# Side-chain choices for a minibinder against a metal-binding protein

The target was a metal-binding protein, or possibly one domain of it: MQKEELLHLHMLLVHIKKYYEGTTGEEVPTDQYNALHISPVHIHKNKISHKKAILTLGGEVVQHIRSHHNPYIGHPHDVRSEGVMTEH

The starting design was a 64-residue, three-helix minibinder: PSLLDQIKEVAEEIDKVPPEAAGELKEIVEVVVEDLDDGDVTPELAEKVIKVARKIIKKYLGNS

The predicted pose of the binder on its target:
């Protein structure tokens, strides 16, 4: 896979994470990904670095989203509106 | 269209899906995680990602 293709796939995953956070109001914990210090803007880093970042970010995002699809693991509670203001 | 062009296209279209689709976005990322033990990102992986992303886009945006 070409480096430019890896960079855009990396960007797509970051975009999905940010979109999910913005639409749900949740914060996706990406501690392992953040510790790599590899992001799509690091165009000088090699393909192996970006592959590692893609797999790490992907794993953390999936783990988070799967946890929120199984709400019975924790105590169910009222779901807040996704940042929508209360109607007057 | 090239693999790169397809990745860019689905990235732009993901912004248009409604908030109800946010939970389904995990299917796109799950394709990546399936290859986690292999430790490699391949053109075949990218094609699977694009296919799943287009499925979600079509489901919520229709044939636009």
């Amino acid at each position: 896979m070409q480096k430019e293709e890896l960079l855009h796939l990396h960007m797509l995953l970051v975009h999905i994470k940010k979109y999910y956070e913005g639409t749900t109001g949740e914060e996706v914990p990406t501690d392992q990904y953040n510790a790599l210090h590899i992001s799509p803007v690091h165009i000088h880093k090699n393909k192996i670095s970006h592959k590692k970042a893609i797999l790490t970010l992907g794993g953390e995002v999936v783990q988070h989203i799967r946890s929120h699809h199984n709400p019975y693991i924790g105590h169910p509670h009222d779901v807040r509106s996704e940042g929508v203001m209360t109607e007057h | 269209p090239s693999l790169l062009d397809q990745i860019k296209e689905v990235a732009e279209e993901i912004d248009k899906v409604p908030p109800e689709a946010a939970g389904e976005l995990k299917e796109i990322v799950e394709v990546v995680v399936e290859d986690l033990d292999d430790g490699d990102v391949t053109p075949e992986l990218a094609e699977k990602v694009i296919k799943v992303a287009r499925k979600i886009i079509k489901k919520y945006l229709g044939n636009s």

The site lay on the target's helices. Its middle was hydrophobic, with L9, L12, L13 and I16 on one stretch and L55, G58, V62 and I65 on another. Around these were the target's E5, H8, H15, Y19, K51 and R66.

All structures and binding effects described here were predicted computationally, and none were measured. Each variant was compared with the reference, meaning the best design up to that point.

## The hydrophobic middle and its borders

I14R, in binder helix 1, replaced an isoleucine that rested against target H15. The edit was predicted to impair binding. No reliable bound structure emerged, but a long, charged side chain probably fitted poorly so near the hydrophobic middle.

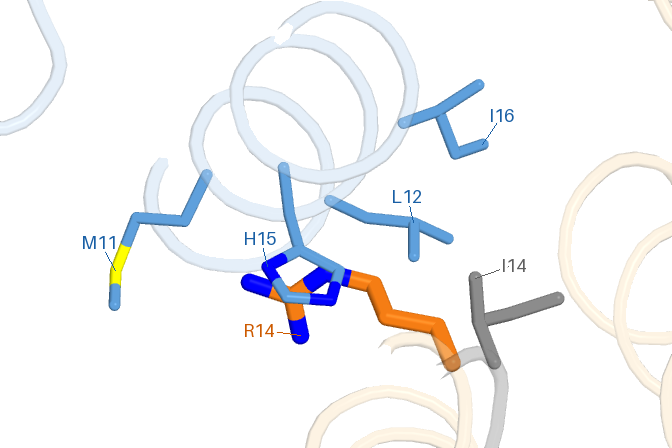
I14R is overlaid on the earlier pose, with the old side chain gray, the new one orange, and target M11, L12, H15 and I16 blue. The close-ups each come from a single predicted structure, whose polar contacts are dashed; some don't hold up in repeat predictions, and the text doesn't count them.

In helix 2, L25K changed a leucine lying against target I16 and Y19. Predicted binding suffered, and the binder could not be placed with confidence. The likely cost was burying a charge between nonpolar side chains.

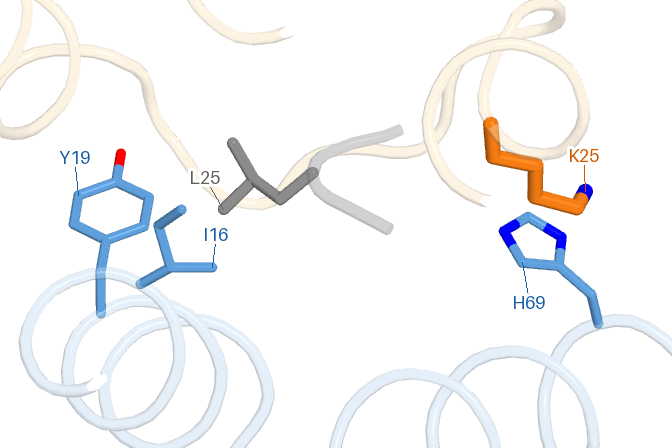
L25K is laid onto the earlier pose beside target I16, Y19 and H69.

V33W, further along helix 2, replaced the valine facing target G58. This was predicted to impair binding, and the complex was left uncertain. A glycine lets a neighboring helix approach closely, so there may have been no room for tryptophan.

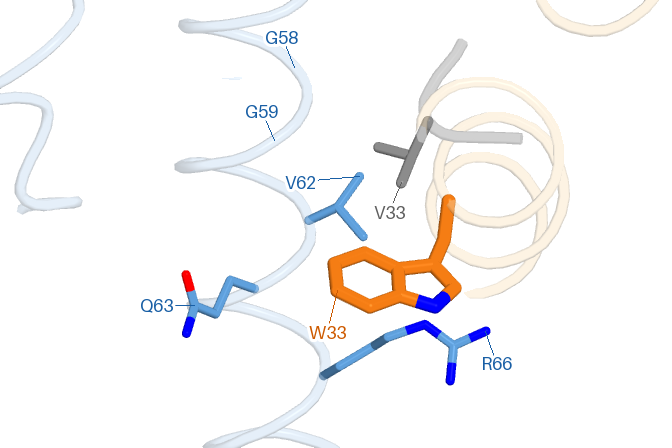
V33W is shown with target G58, G59, V62, Q63 and R66.

P18A altered a proline in the binder's first loop that only grazed target Y19. Modelled binding was impaired, with no dependable pose. So light a contact hardly explained the result, although proline's rigidity may have helped shape the turn between helices.

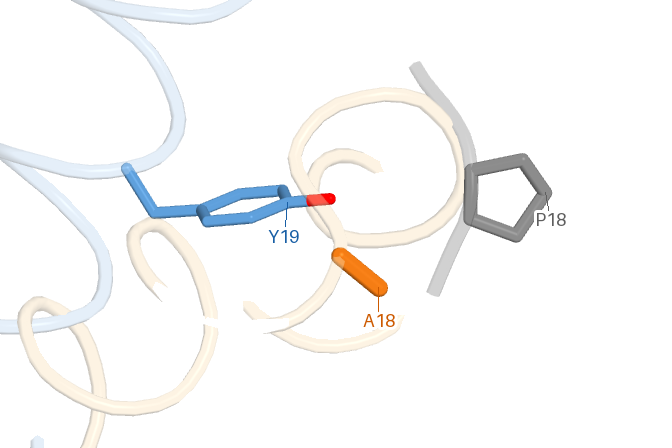
P18A is superimposed on the earlier pose next to target Y19.

One variant combined P19W, E30D and L36Y in helix 2 with D40L in the following loop. Binder P19 had touched target T23, E30 target V62, and L36 target L55, while E30 and D40 formed salt bridges with target R66 and K51, respectively. The set was predicted to impair binding and gave no trustworthy complex. Added bulk or disrupted charge pairs could have been responsible.

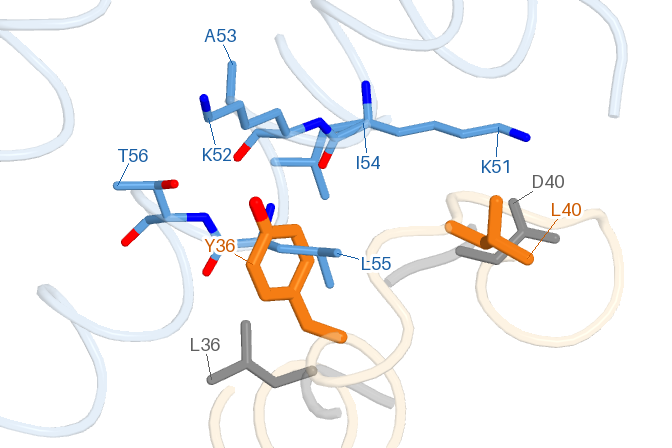
L36Y and D40L are overlaid on the earlier pose along target K51 through T56.

## The end of the site near target H8 and L55

L4A shortened a helix 1 leucine that contacted target E4, E5 and H8. Predicted binding stayed about the same, so the starting design remained the reference. Alanine reached the same residues, and binder A22 picked up target T23. The extra length of leucine appeared dispensable.

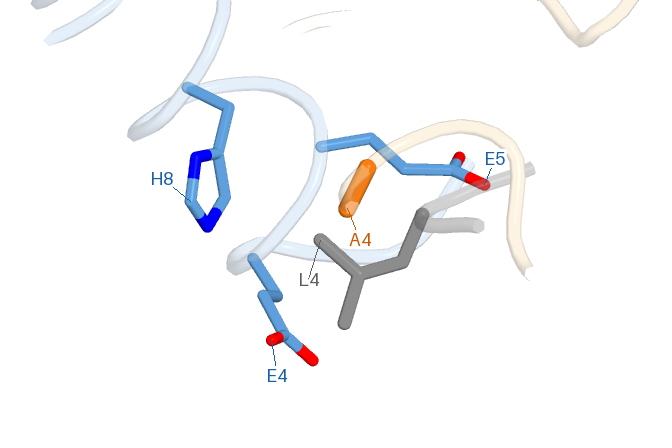
L4A is shown against target E4, E5 and H8.

D37K reversed the charge of a residue late in helix 2 that had no consistent target contact. It was predicted to improve binding, and this variant became the reference. The lysine merely brushed target L55, while binder I14 gained contact with target I16. These contacts explained little, though removing a negative charge from an acidic stretch of the binder may have helped.

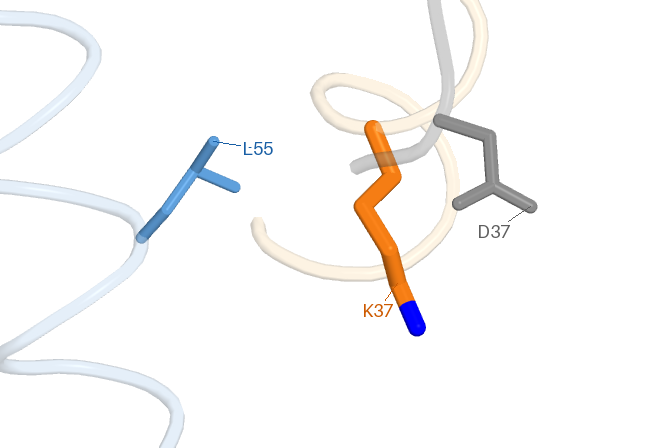
D37K appears near target L55, with the old binder laid onto the new pose.

## Helix 2 and the patch around target I65

D15Q in helix 1 came with E20I, K26H and I28Y in helix 2. Binder D15 had hydrogen-bonded to target H15, E20 had skimmed target Y72, K26 had lain against target I65 and R66, and I28 had met target I16. Together the edits were predicted to impair binding severely. Without a credible pose the cause stayed open, with crowding at position 28 and a disturbed hydrogen bond among the candidates.

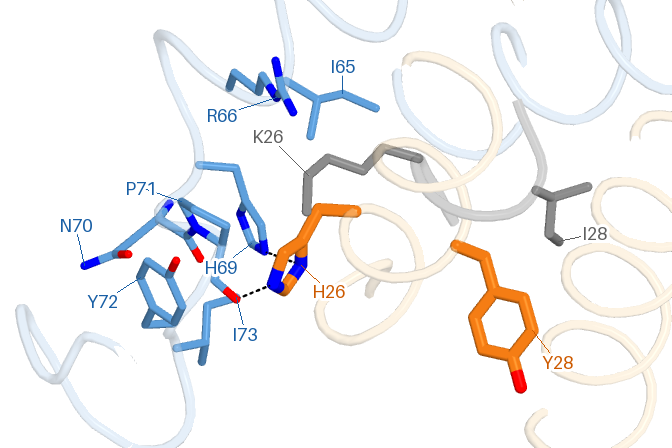
K26H and I28Y are shown with target I65, R66 and H69 through I73.

K26V alone replaced that same lysine beside target I65 and R66. Computed binding improved, and the edit joined D37K in the reference. Valine nestled against target V62 and I65. A compact, uncharged side chain probably suited this nonpolar patch and avoided repulsion from target R66.

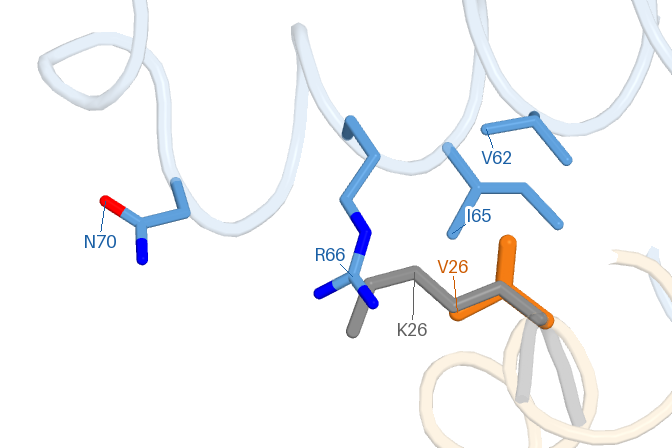
K26V is shown among target V62, I65, R66 and N70.

## Along the target helix carrying H8 and H15

L4F, I7R and I14V in helix 1 were combined with E30D. Binder L4 had contacted target E4, E5 and H8; I7, target H8 and L12; and I14, target H15, I16 and Y19. Binder E30 had touched target V62 and paired with R66. The combination was predicted to impair binding.

Binder F4 and R7 kept only target H8, V14 lost target Y19, and D30 held the salt bridge but lost target V62. Elsewhere, binder L3, V10 and D15 gained contacts while G39 and V49 lost theirs. Thinner packing at the edited positions plausibly outweighed the gains.

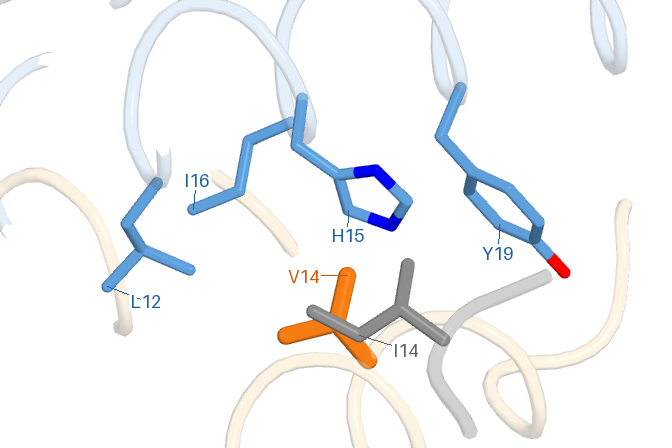
I14V is shown with target L12, H15, I16 and Y19.

K8D swapped a helix 1 lysine leaning on target H8 for an acid. The prediction showed essentially no change in binding, and the edit was not kept. Aspartate hydrogen-bonded to the same histidine, apparently an even trade.

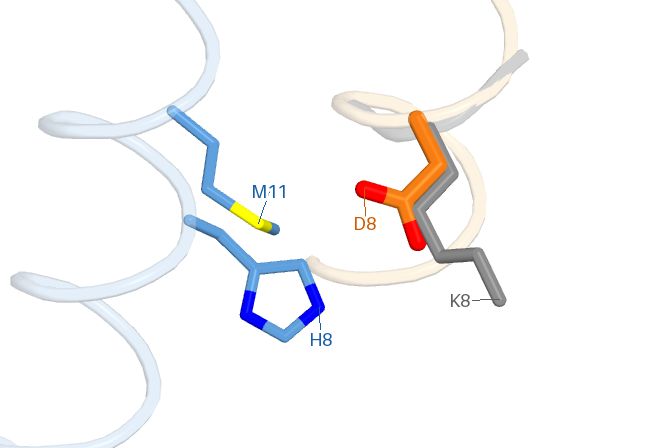
K8D is shown beside target H8 and M11.

Another variant carried V17L, V26A, A46L and S64N. In the first loop, binder V17 had made a backbone hydrogen bond to target Y19, and V26 in helix 2 had touched target V62 and I65. Neither A46 in helix 3 nor the binder's terminal S64 had a lasting contact. The edits were predicted to improve binding, and all four entered the reference.

Binder L46 now reached target E5 and L9, A26 met target I65 and R66, L17 kept the backbone bond, and N64 stayed clear. Binder V32 gained target L9, while I7, I14 and P19 lost target H8, H15 and T23, respectively. Better coverage of target L9 was a plausible benefit, but no edit was tested alone.

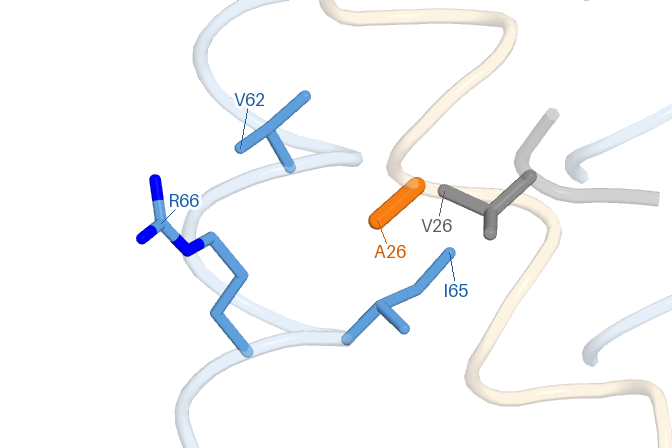
V26A is shown facing target V62, I65 and R66.

K8Y put an aromatic ring in place of the lysine against target H8. Modelled binding held about level, leaving the reference unchanged. Tyrosine found no stable partner, although binder V49 gained target L9. Taken with K8D, this suggested that position 8 contributed little.

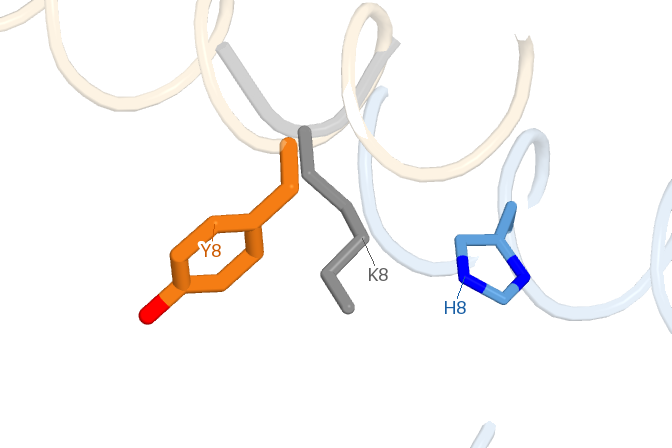
K8Y is shown near target H8.

## The helix 2 face opposite target V62 and R66

G23Y added a ring early in helix 2, where glycine had made only glancing contact with target I65 and H69. Its predicted effect on binding was neutral, and it was not carried forward. Tyrosine settled against target H69 and binder P19 regained target T23, but these peripheral contacts seemed to add little.

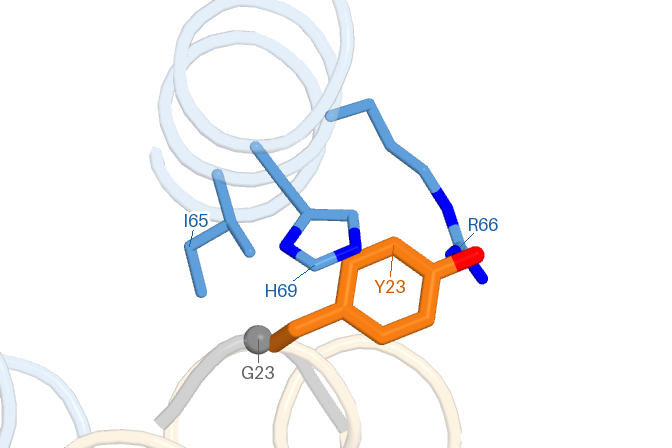
G23Y is shown with target I65, R66 and H69.

L25M, V29L and E30R in helix 2 were joined by D40Y in the loop. Binder L25 had touched target I16 and Y19; V29, target L13, I16, G58 and V62; E30, target V62 and R66; and D40, by this stage, target Q2. This variant was predicted to impair binding.

Binder M25 and Y40 kept those partners, L29 traded target G58 for V61, and R30 brought a positive charge close to target R66. Binder L17 lost its backbone bond and V32 lost target L9, while D15 and V41 added contacts. Turning a salt bridge into repulsion was a likely contributor, though the larger residue at 29 may also have shifted the fit.

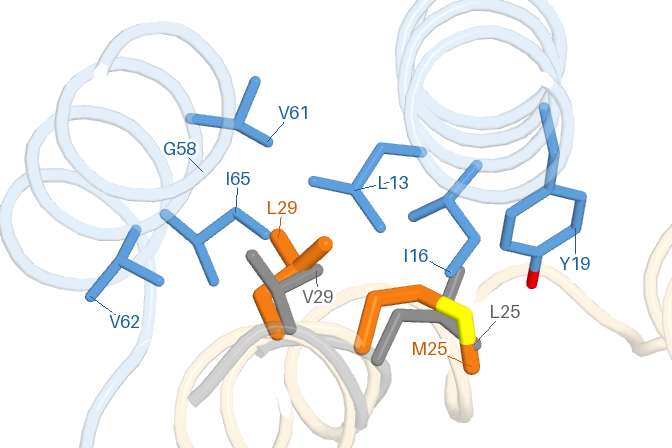
V29L and L25M are shown with target L13, I16, Y19, G58, V61, V62 and I65.

A26R, I28W and L36S in helix 2 came with L46R in helix 3. Binder A26 had contacted target I65 and R66; I28, target I16; and L46, target E5 and L9. Binder L36 had sat among target L6, K51, I54 and L55, with a backbone hydrogen bond to K51. Predicted binding was greatly impaired, and no convincing complex was found. New charges, extra bulk and the loss of a well-enclosed leucine could each have damaged the hydrophobic face.

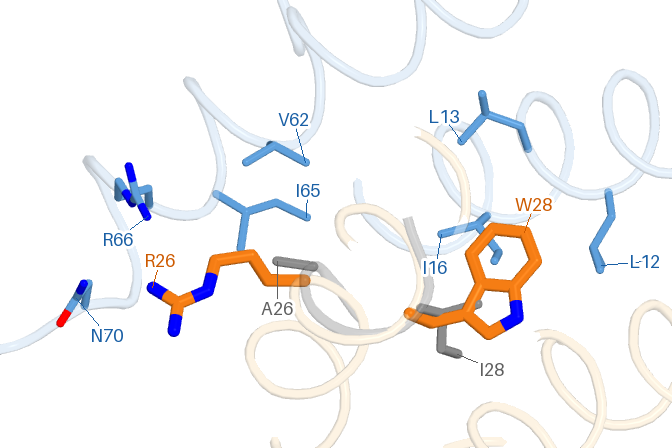
A26R and I28W are shown with target L12, L13, I16, V62, I65, R66 and N70.

G23V, A26V, E30M and K37Q all fell in helix 2. Binder G23 had grazed target I65 and H69, A26 had touched target I65 and R66, E30 had engaged target V62 and R66, and K37 had come to rest on target L55. The group was predicted to impair binding.

Binder V23 contacted target I65 and H69, V26 and M30 touched only target V62, and Q37 scarcely reached target L55. Binder P19 and V49 regained target T23 and L9. Losing the salt bridge may have mattered, while valine at 26 had earlier been favored over lysine and was not obviously at fault.

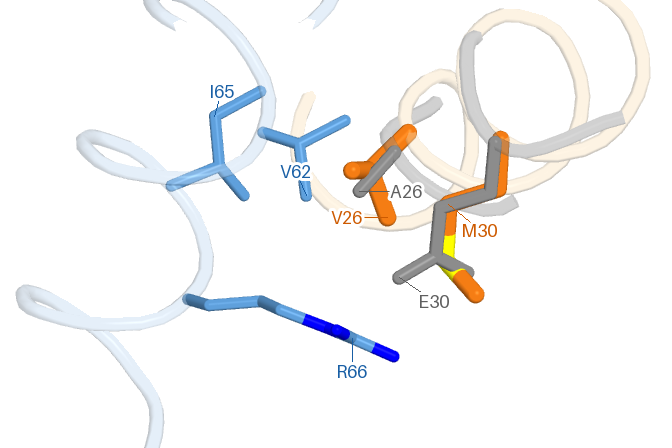
A26V and E30M are shown opposite target V62, I65 and R66.

## The whole interface

The best design carried V17L, K26A, D37K, A46L and S64N relative to the start, and was predicted to bind far better: PSLLDQIKEVAEEIDKLPPEAAGELAEIVEVVVEDLKDGDVTPELLEKVIKVARKIIKKYLGNN

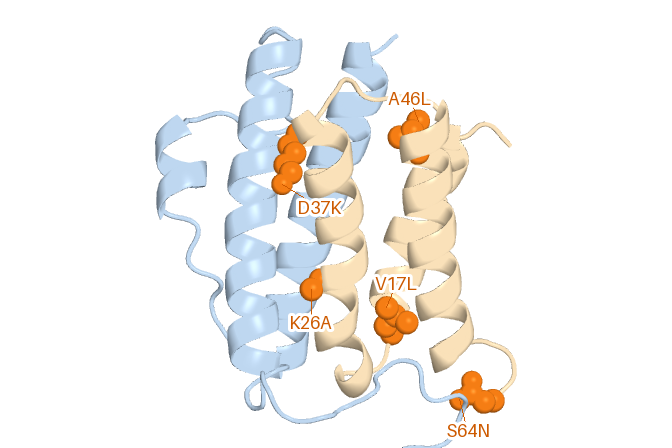
The final complex is shown with the target pale blue, the binder pale orange, and side chains that differ from the start as orange spheres.

The predictions favored a binder with a medium-sized aliphatic face: I14, L25, I28, V29, V32, V33 and L36, extended by L46 toward target L9. Single edits supported I14, L25 and V33, while the case for the others rested on contacts or combined edits.

Around that face, they favored a small nonpolar residue at binder position 26, lysine over aspartate at 37, and proline at 18. Binder D15 hydrogen-bonded to target H15, and E30 both touched target V62 and paired with R66. Every variant replacing E30 fared worse, though always alongside other edits. Binder positions 4, 8 and 23 tolerated the single edits tried without benefiting.

The predictions argued against charges at binder positions 14 and 25, a bulky ring opposite target G58 and, less directly, positive side chains beside target R66.